The target was a DUF192 domain-containing protein from Nitrospirota.

Target sequence: MQRRQSLALFFILLLSFPCCTKAGTDPAMPGLIQITLPGGTIIYAELADTPQKRAEGLMYREHLGADRGMLFTFSQAQAWVFWMKSTKIPLDLIWMNEKKQIIHMEQSVPICTRTDDSCPQYRPNEGALYVLELAGGRAETLKLQRGSKLQFLVP

Starting minibinder: QFKFVMAAPLARKFLKFLLSIEPGNEDDFEEFEKFFKEEYKDDPLALEMFRRFKRAYRRGGFKSLREVYLAFENLYEEYLEKKRREQ

All structures and binding effects described here were predicted by computation, not measured.

## Step 1: Positions 3, 5 and 56

The binder mutations Lys3→Tyr + Val5→Ile + Ala56→Lys were predicted to make binding far worse, leaving no reliable pose. In the binder's strand, Lys3 had formed a salt bridge with target Glu133, and Val5 had rested against target Phe74 and Phe82. Helical Ala56 had made no steady target contact. The cause was unresolved, and the starting design remained the parent sequence.

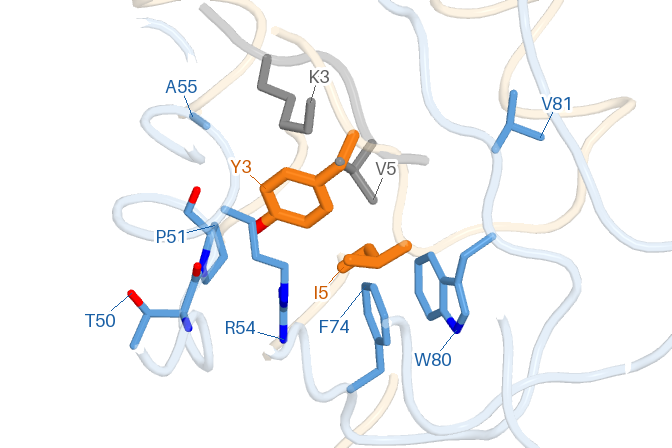
Lys3→Tyr and Val5→Ile overlaid on the parent pose near target Ala55 and Phe74, with old side chains gray, new ones orange and target residues blue. In every panel, a dashed line is a polar contact in that particular model; the description keeps to bonds found in a majority of the models.

## Step 2: Positions 1, 12 and 84

Gln1→Asp + Arg12→Asp + Arg84→Lys was predicted to bind about equally well. Asp12 replaced a like-charge pairing with a salt bridge to target Arg123, and Asp1 kept the hydrogen bond to target Ser86, but binder Phe2 lost contact with target Ala55. Better charge pairing brought no net gain, so the parent sequence stayed.

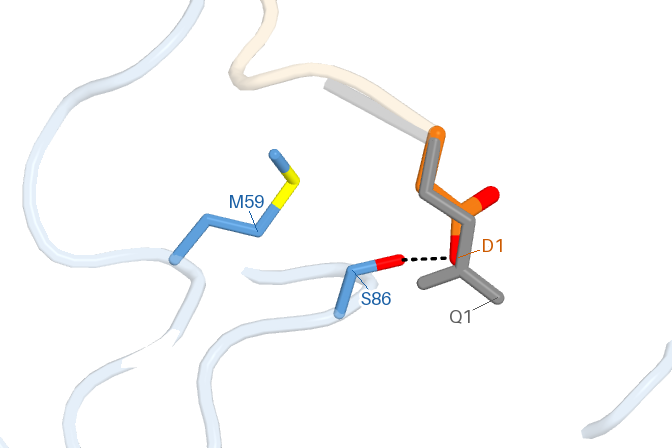
Gln1→Asp beside target Met59 and Ser86.

## Step 3: Positions 5, 80 and 81

Val5→Ile + Leu80→Ile + Glu81→Pro was predicted to bind far worse and was dropped. No dependable pose emerged. Binder Leu80 had lain against target Gln76 and Trp80; a β-branched residue there, followed by proline, may have disrupted the binder's last helix.

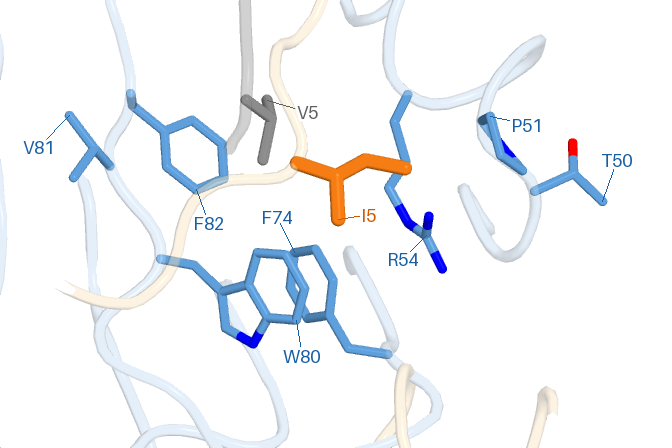
Val5→Ile overlaid on the parent pose near target Phe74, Trp80 and Phe82.

## Step 4: Positions 1, 7, 12 and 73

With Gln1→Asp + Ala7→Pro + Arg12→Asn + Glu73→Met, the design was predicted to bind better and became the parent sequence. Pro7 touched target Gln78 as well as Trp80, which binder Val5 now also reached. Asn12 removed the positive charge near target Arg123 and hydrogen-bonded to Gln121. Met73 offered target Pro51 a nonpolar partner, while Asp1 touched target Ser86 without the earlier hydrogen bond. The gain could not be assigned to one mutation.

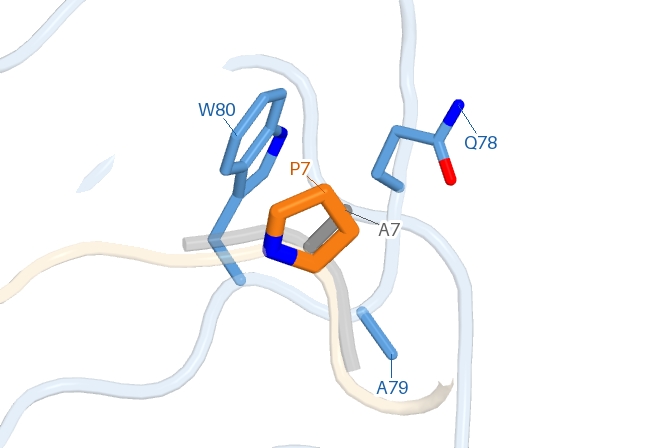
Ala7→Pro beside target Gln78, Ala79 and Trp80.

## Step 5: Positions 3, 5 and 81

Lys3→Tyr + Val5→Ile + Glu81→Lys was predicted to bind better, and all three were carried forward. Tyr3 traded the salt bridge for hydrogen bonds to target Glu133 and the Leu58 backbone, adding contacts with Met59, Met84 and Thr87. Tyrosine's ring and hydroxyl plausibly suited this mixed nonpolar and polar site. Ile5 extended to target Arg54 and Phe72, whereas Lys81 stayed peripheral. In hindsight, step 1 probably reflected Ala56→Lys or the different parent sequence.

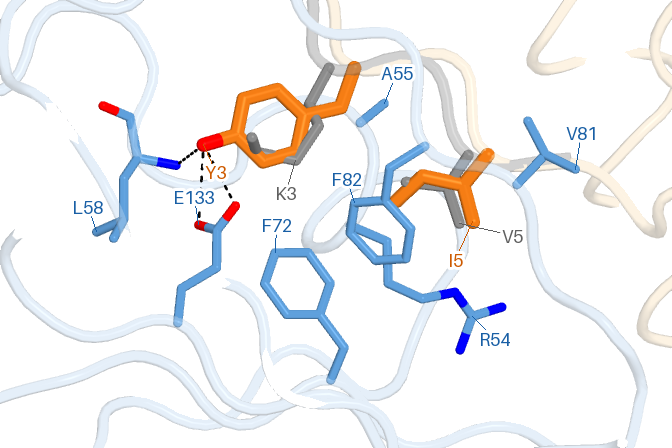
Lys3→Tyr and Val5→Ile among target Arg54, Leu58, Phe72, Phe82 and Glu133.

## Step 6: Positions 4, 5 and 84

Phe4→His + Ile5→Val + Arg84→Thr left predicted binding essentially unchanged and was not adopted. His4 preserved both the backbone hydrogen bond and the packing with target Trp83. Val5 gave up target Arg54 and Phe72, and Thr84 lost a hydrogen bond to the target Ser75 backbone. This tolerance hinted that Tyr3 had mattered more than Ile5 in step 5.

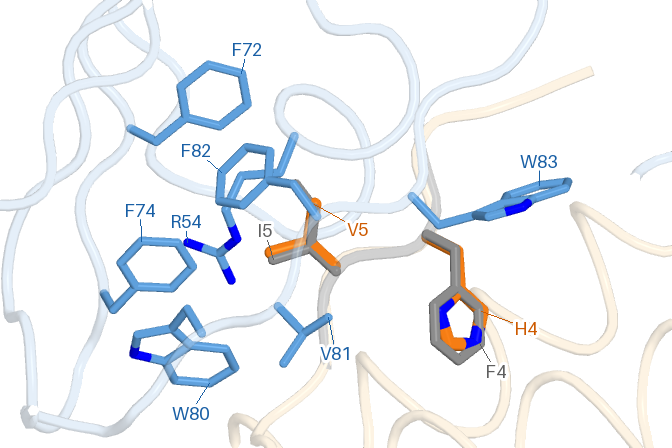
Ile5→Val and Phe4→His near target Phe72, Phe74, Phe82 and Trp83.

## Step 7: Positions 4, 7, 11 and 15

Phe4→Trp + Pro7→Glu + Ala11→Gly + Leu15→Gly was rejected, being predicted to bind far worse. Trp4 retained target Trp83, but Glu7 lost target Trp80, Gly11 lost Val81, and Gly15 scarcely reached Trp83. Hydrogen bonds from binder Ala8 to target Ala79 and from binder Asn12 to target Arg123 also disappeared. The glycines probably both stripped away packing and loosened the first helix.

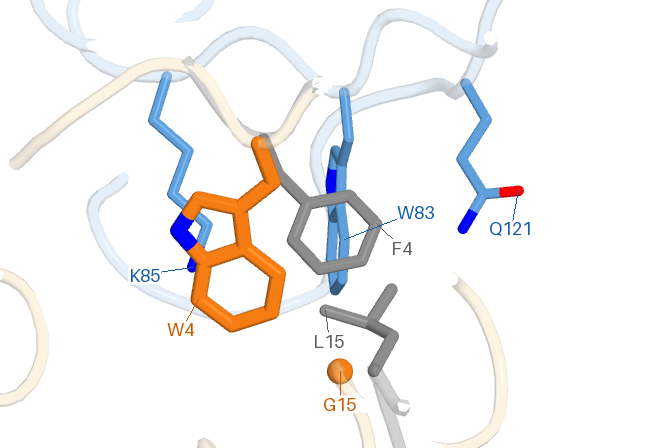
Phe4→Trp and Leu15→Gly near target Trp83, Lys85 and Gln121.

## Step 8: Positions 2, 5, 8 and 69

Phe2→Met + Ile5→Val + Ala8→Ile + Tyr69→Ile was predicted to bind far worse, with an uncertain pose, and was discarded. Val5 had been tolerated before, pointing to the other mutations. Binder Phe2 had contacted target Ala55, which binder Tyr69 only grazed. Binder Ala8 had made backbone hydrogen bonds to target Ala79 and Arg123, and β-branching may have fitted poorly there.

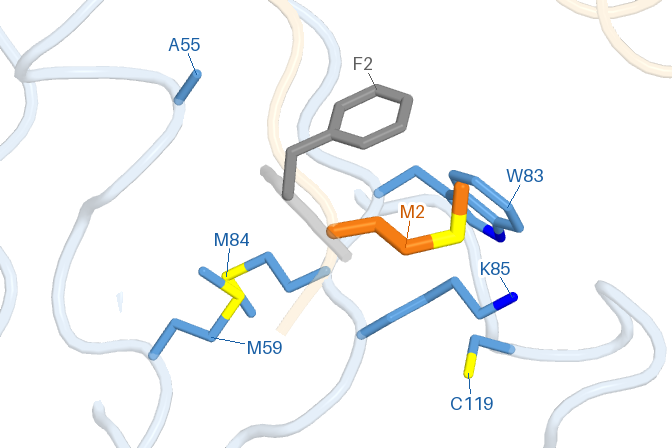
Phe2→Met overlaid on the parent pose near target Ala55, Met59 and Trp83.

## Step 9: Positions 12, 19 and 84

Predicted binding held steady with Asn12→Ser + Leu19→Ser + Arg84→Gln, as did the parent sequence. Ser12 lost hydrogen bonds to target Gln121 and Arg123, Ser19 largely withdrew from target Asp117, and Gln84 only brushed target Ser75. These contacts therefore appeared dispensable.

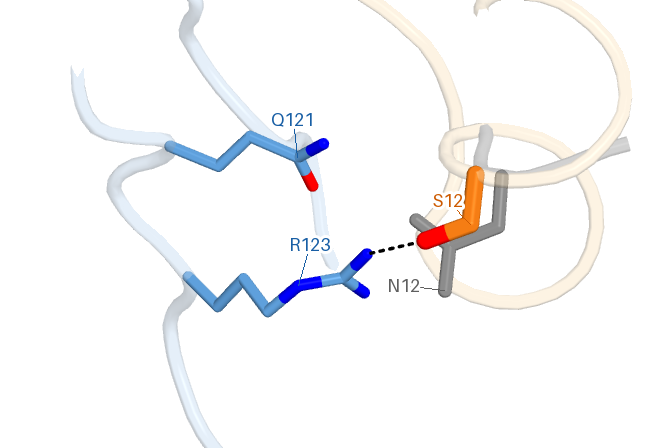
Asn12→Ser beside target Gln121 and Arg123.

## Step 10: Positions 19, 76, 80 and 81

Leu19→Ile + Tyr76→Leu + Leu80→His + Lys81→Glu was predicted to bind much as before and was not kept. Ile19 lost target Asp117, and Leu76 lacked the hydroxyl to bond with target Gln78. His80 still lay against target Gln76 and Trp80 and gained Gln78, perhaps compensating. Glu81 remained at the margin.

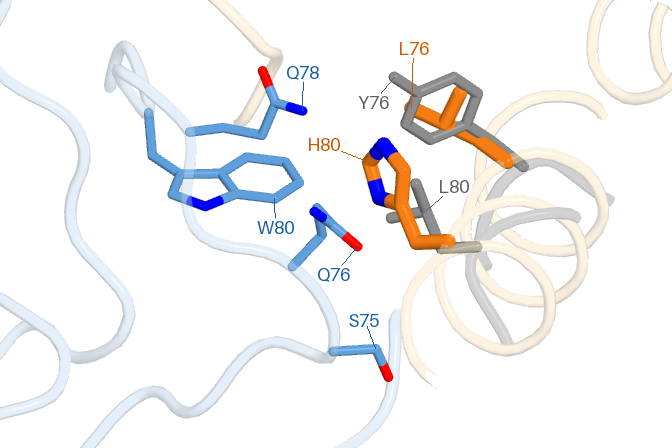
Leu80→His and Tyr76→Leu near target Gln76, Gln78 and Trp80.

## Step 11: Positions 6, 69 and 77

Met6→Gln + Tyr69→Trp + Glu77→Tyr was predicted to bind far worse and was set aside without a credible pose. Binder Glu77 had formed a salt bridge with target Arg54 and a hydrogen bond with Ser75, an arrangement neutral tyrosine could not reproduce. Binder Met6 had bonded to target Val81 through its backbone, so its side chain, like that of Tyr69, may instead have supported the binder's fold.

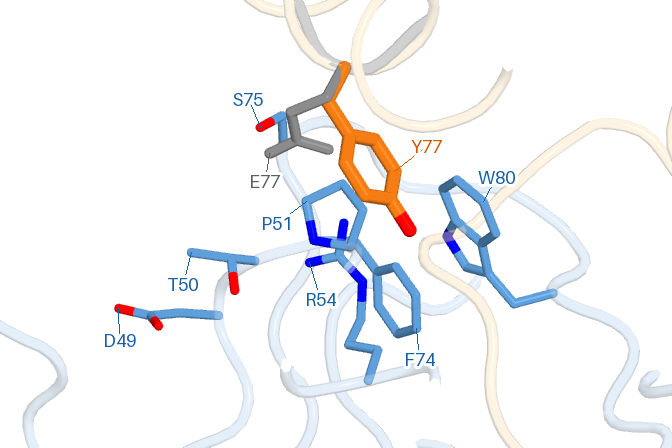
Glu77→Tyr overlaid on the parent pose near target Pro51, Arg54 and Ser75.

## Step 12: Positions 5, 6, 12 and 80

For Ile5→Glu + Met6→Gln + Asn12→Gln + Leu80→Ala, binding was predicted to be far worse, and the parent sequence stood. The pose was unresolved, but Glu5 would have brought a charge among target Phe72, Phe74, Trp80 and Phe82, where shedding water is costly. Ala80 also offered less surface to target Trp80.

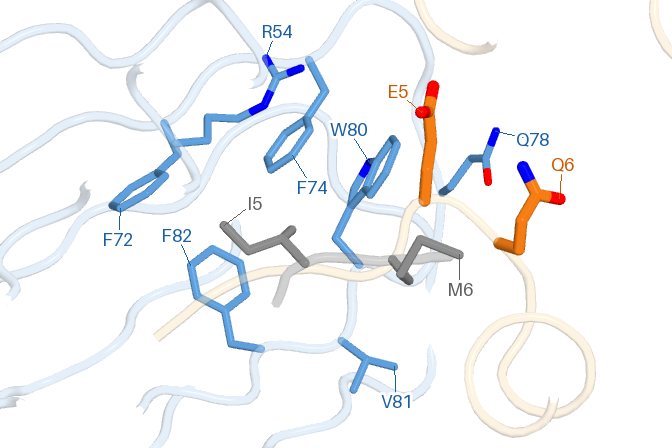
Ile5→Glu and Met6→Gln overlaid on the parent pose near target Phe74, Trp80, Val81 and Phe82.

## Step 13: Positions 2, 8, 15 and 69

Phe2→Arg + Ala8→Lys + Leu15→Glu + Tyr69→Ile was predicted to bind far worse and was abandoned. With no trustworthy pose, the cause was unclear. Charges replaced nonpolar side chains facing target Ala55 and Trp83, and Lys8 may have been repelled by target Arg123.

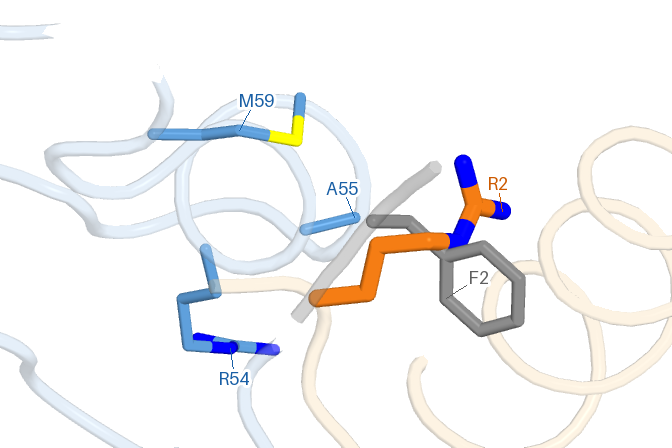
Phe2→Arg overlaid on the parent pose near target Arg54, Ala55 and Met59.

## Step 14: Positions 7, 73, 76 and 77

Pro7→Asn + Met73→Tyr + Tyr76→Leu + Glu77→Met was predicted to bind far worse, could not be placed reliably, and was rejected. Leu76 had been tolerated earlier. Removing the charge that paired with target Arg54 was again a possible cause, as was altered packing against target Trp80 and Pro51.

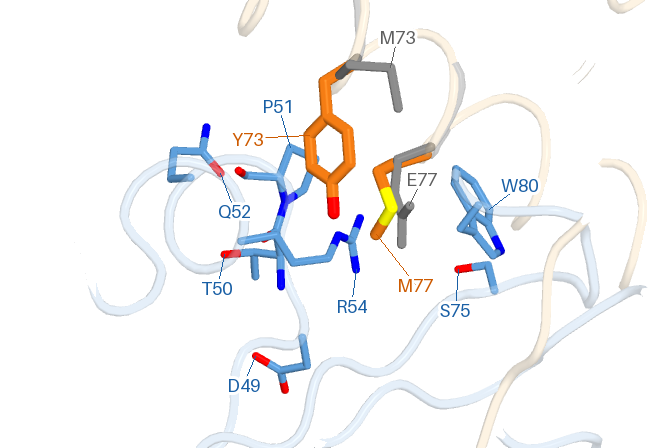
Met73→Tyr and Glu77→Met overlaid on the parent pose near target Pro51, Arg54 and Ser75.

## Step 15: Positions 3, 15 and 84

Tyr3→Val + Leu15→Asn + Arg84→Ala was predicted to bind worse and was not retained. Val3 kept the backbone hydrogen bond to target Ala55 but packed only against Phe82, losing the bonds to Leu58 and Glu133. Asn15 still touched target Trp83, and binder position 84 had tolerated other mutations, making the loss of tyrosine the likeliest explanation.

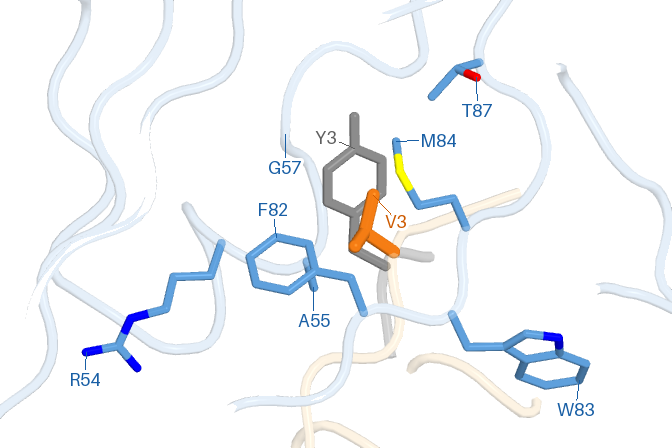
Tyr3→Val near target Ala55, Phe82, Met84 and Thr87.

## Step 16: Positions 8, 15 and 19

Ala8→Leu + Leu15→Tyr + Leu19→Asp was predicted to bind about the same, leaving the parent sequence in place. Leu8 kept the backbone bond to target Ala79 and packed against Val81 and Arg123, so bulk alone seemed not to explain steps 8 and 13. Tyr15 maintained contact with target Trp83. Hydrogen bonds to target Arg123 were lost, and Asp19 no longer touched target Asp117.

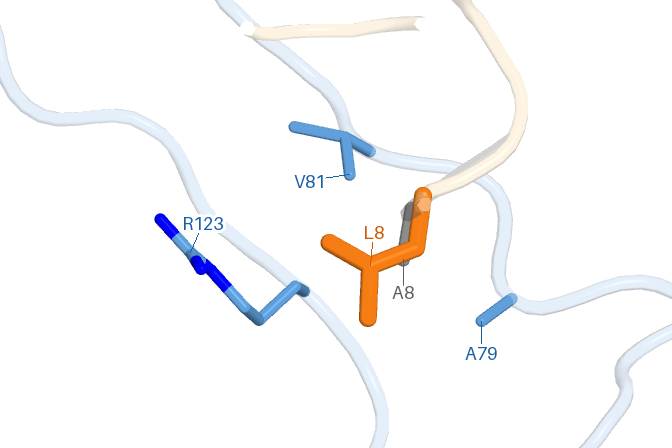
Ala8→Leu beside target Ala79, Val81 and Arg123.

## The resulting design

The best design came from step 5 and was predicted to bind far better than the start, with a confidently modelled interface. It carried Gln1→Asp + Lys3→Tyr + Val5→Ile + Ala7→Pro + Arg12→Asn + Glu73→Met + Glu81→Lys.

Final sequence: DFYFIMPAPLANKFLKFLLSIEPGNEDDFEEFEKFFKEEYKDDPLALEMFRRFKRAYRRGGFKSLREVYLAFMNLYEEYLKKKRREQ

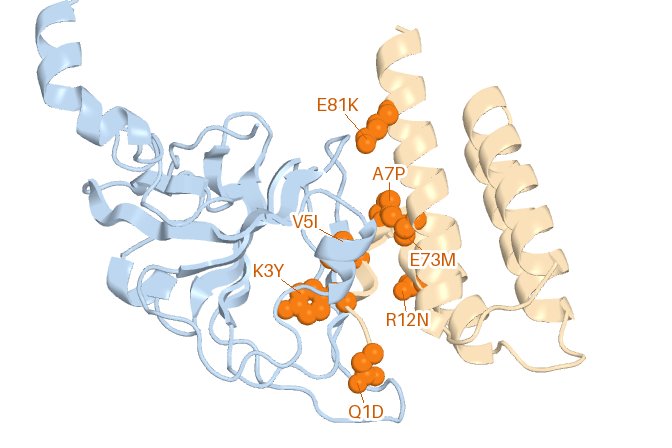
The final complex, with the target pale blue, the binder pale orange and side chains differing from the start as orange spheres.

The predictions favored a binder whose positions 3, 4, 6 and 8 made backbone hydrogen bonds to target Ala55, Trp83, Val81 and Ala79. The preferred binder side chains were tyrosine at 3, reaching target Leu58 and Glu133; isoleucine or valine at 5, against the target's aromatic cluster; and proline at 7, against target Trp80. Binder positions 4 and 15 accepted several uncharged side chains covering target Trp83. In the last helix, the best design set Met73 against target Pro51 and Glu77 against target Arg54. Binder positions 12, 19 and 84 were permissive.

Although the evidence came from combined mutations, the predictions argued against charge at binder positions 5 and 15, glycine or proline within its helices, and replacing its Phe2, Met6, Tyr69 or Glu77.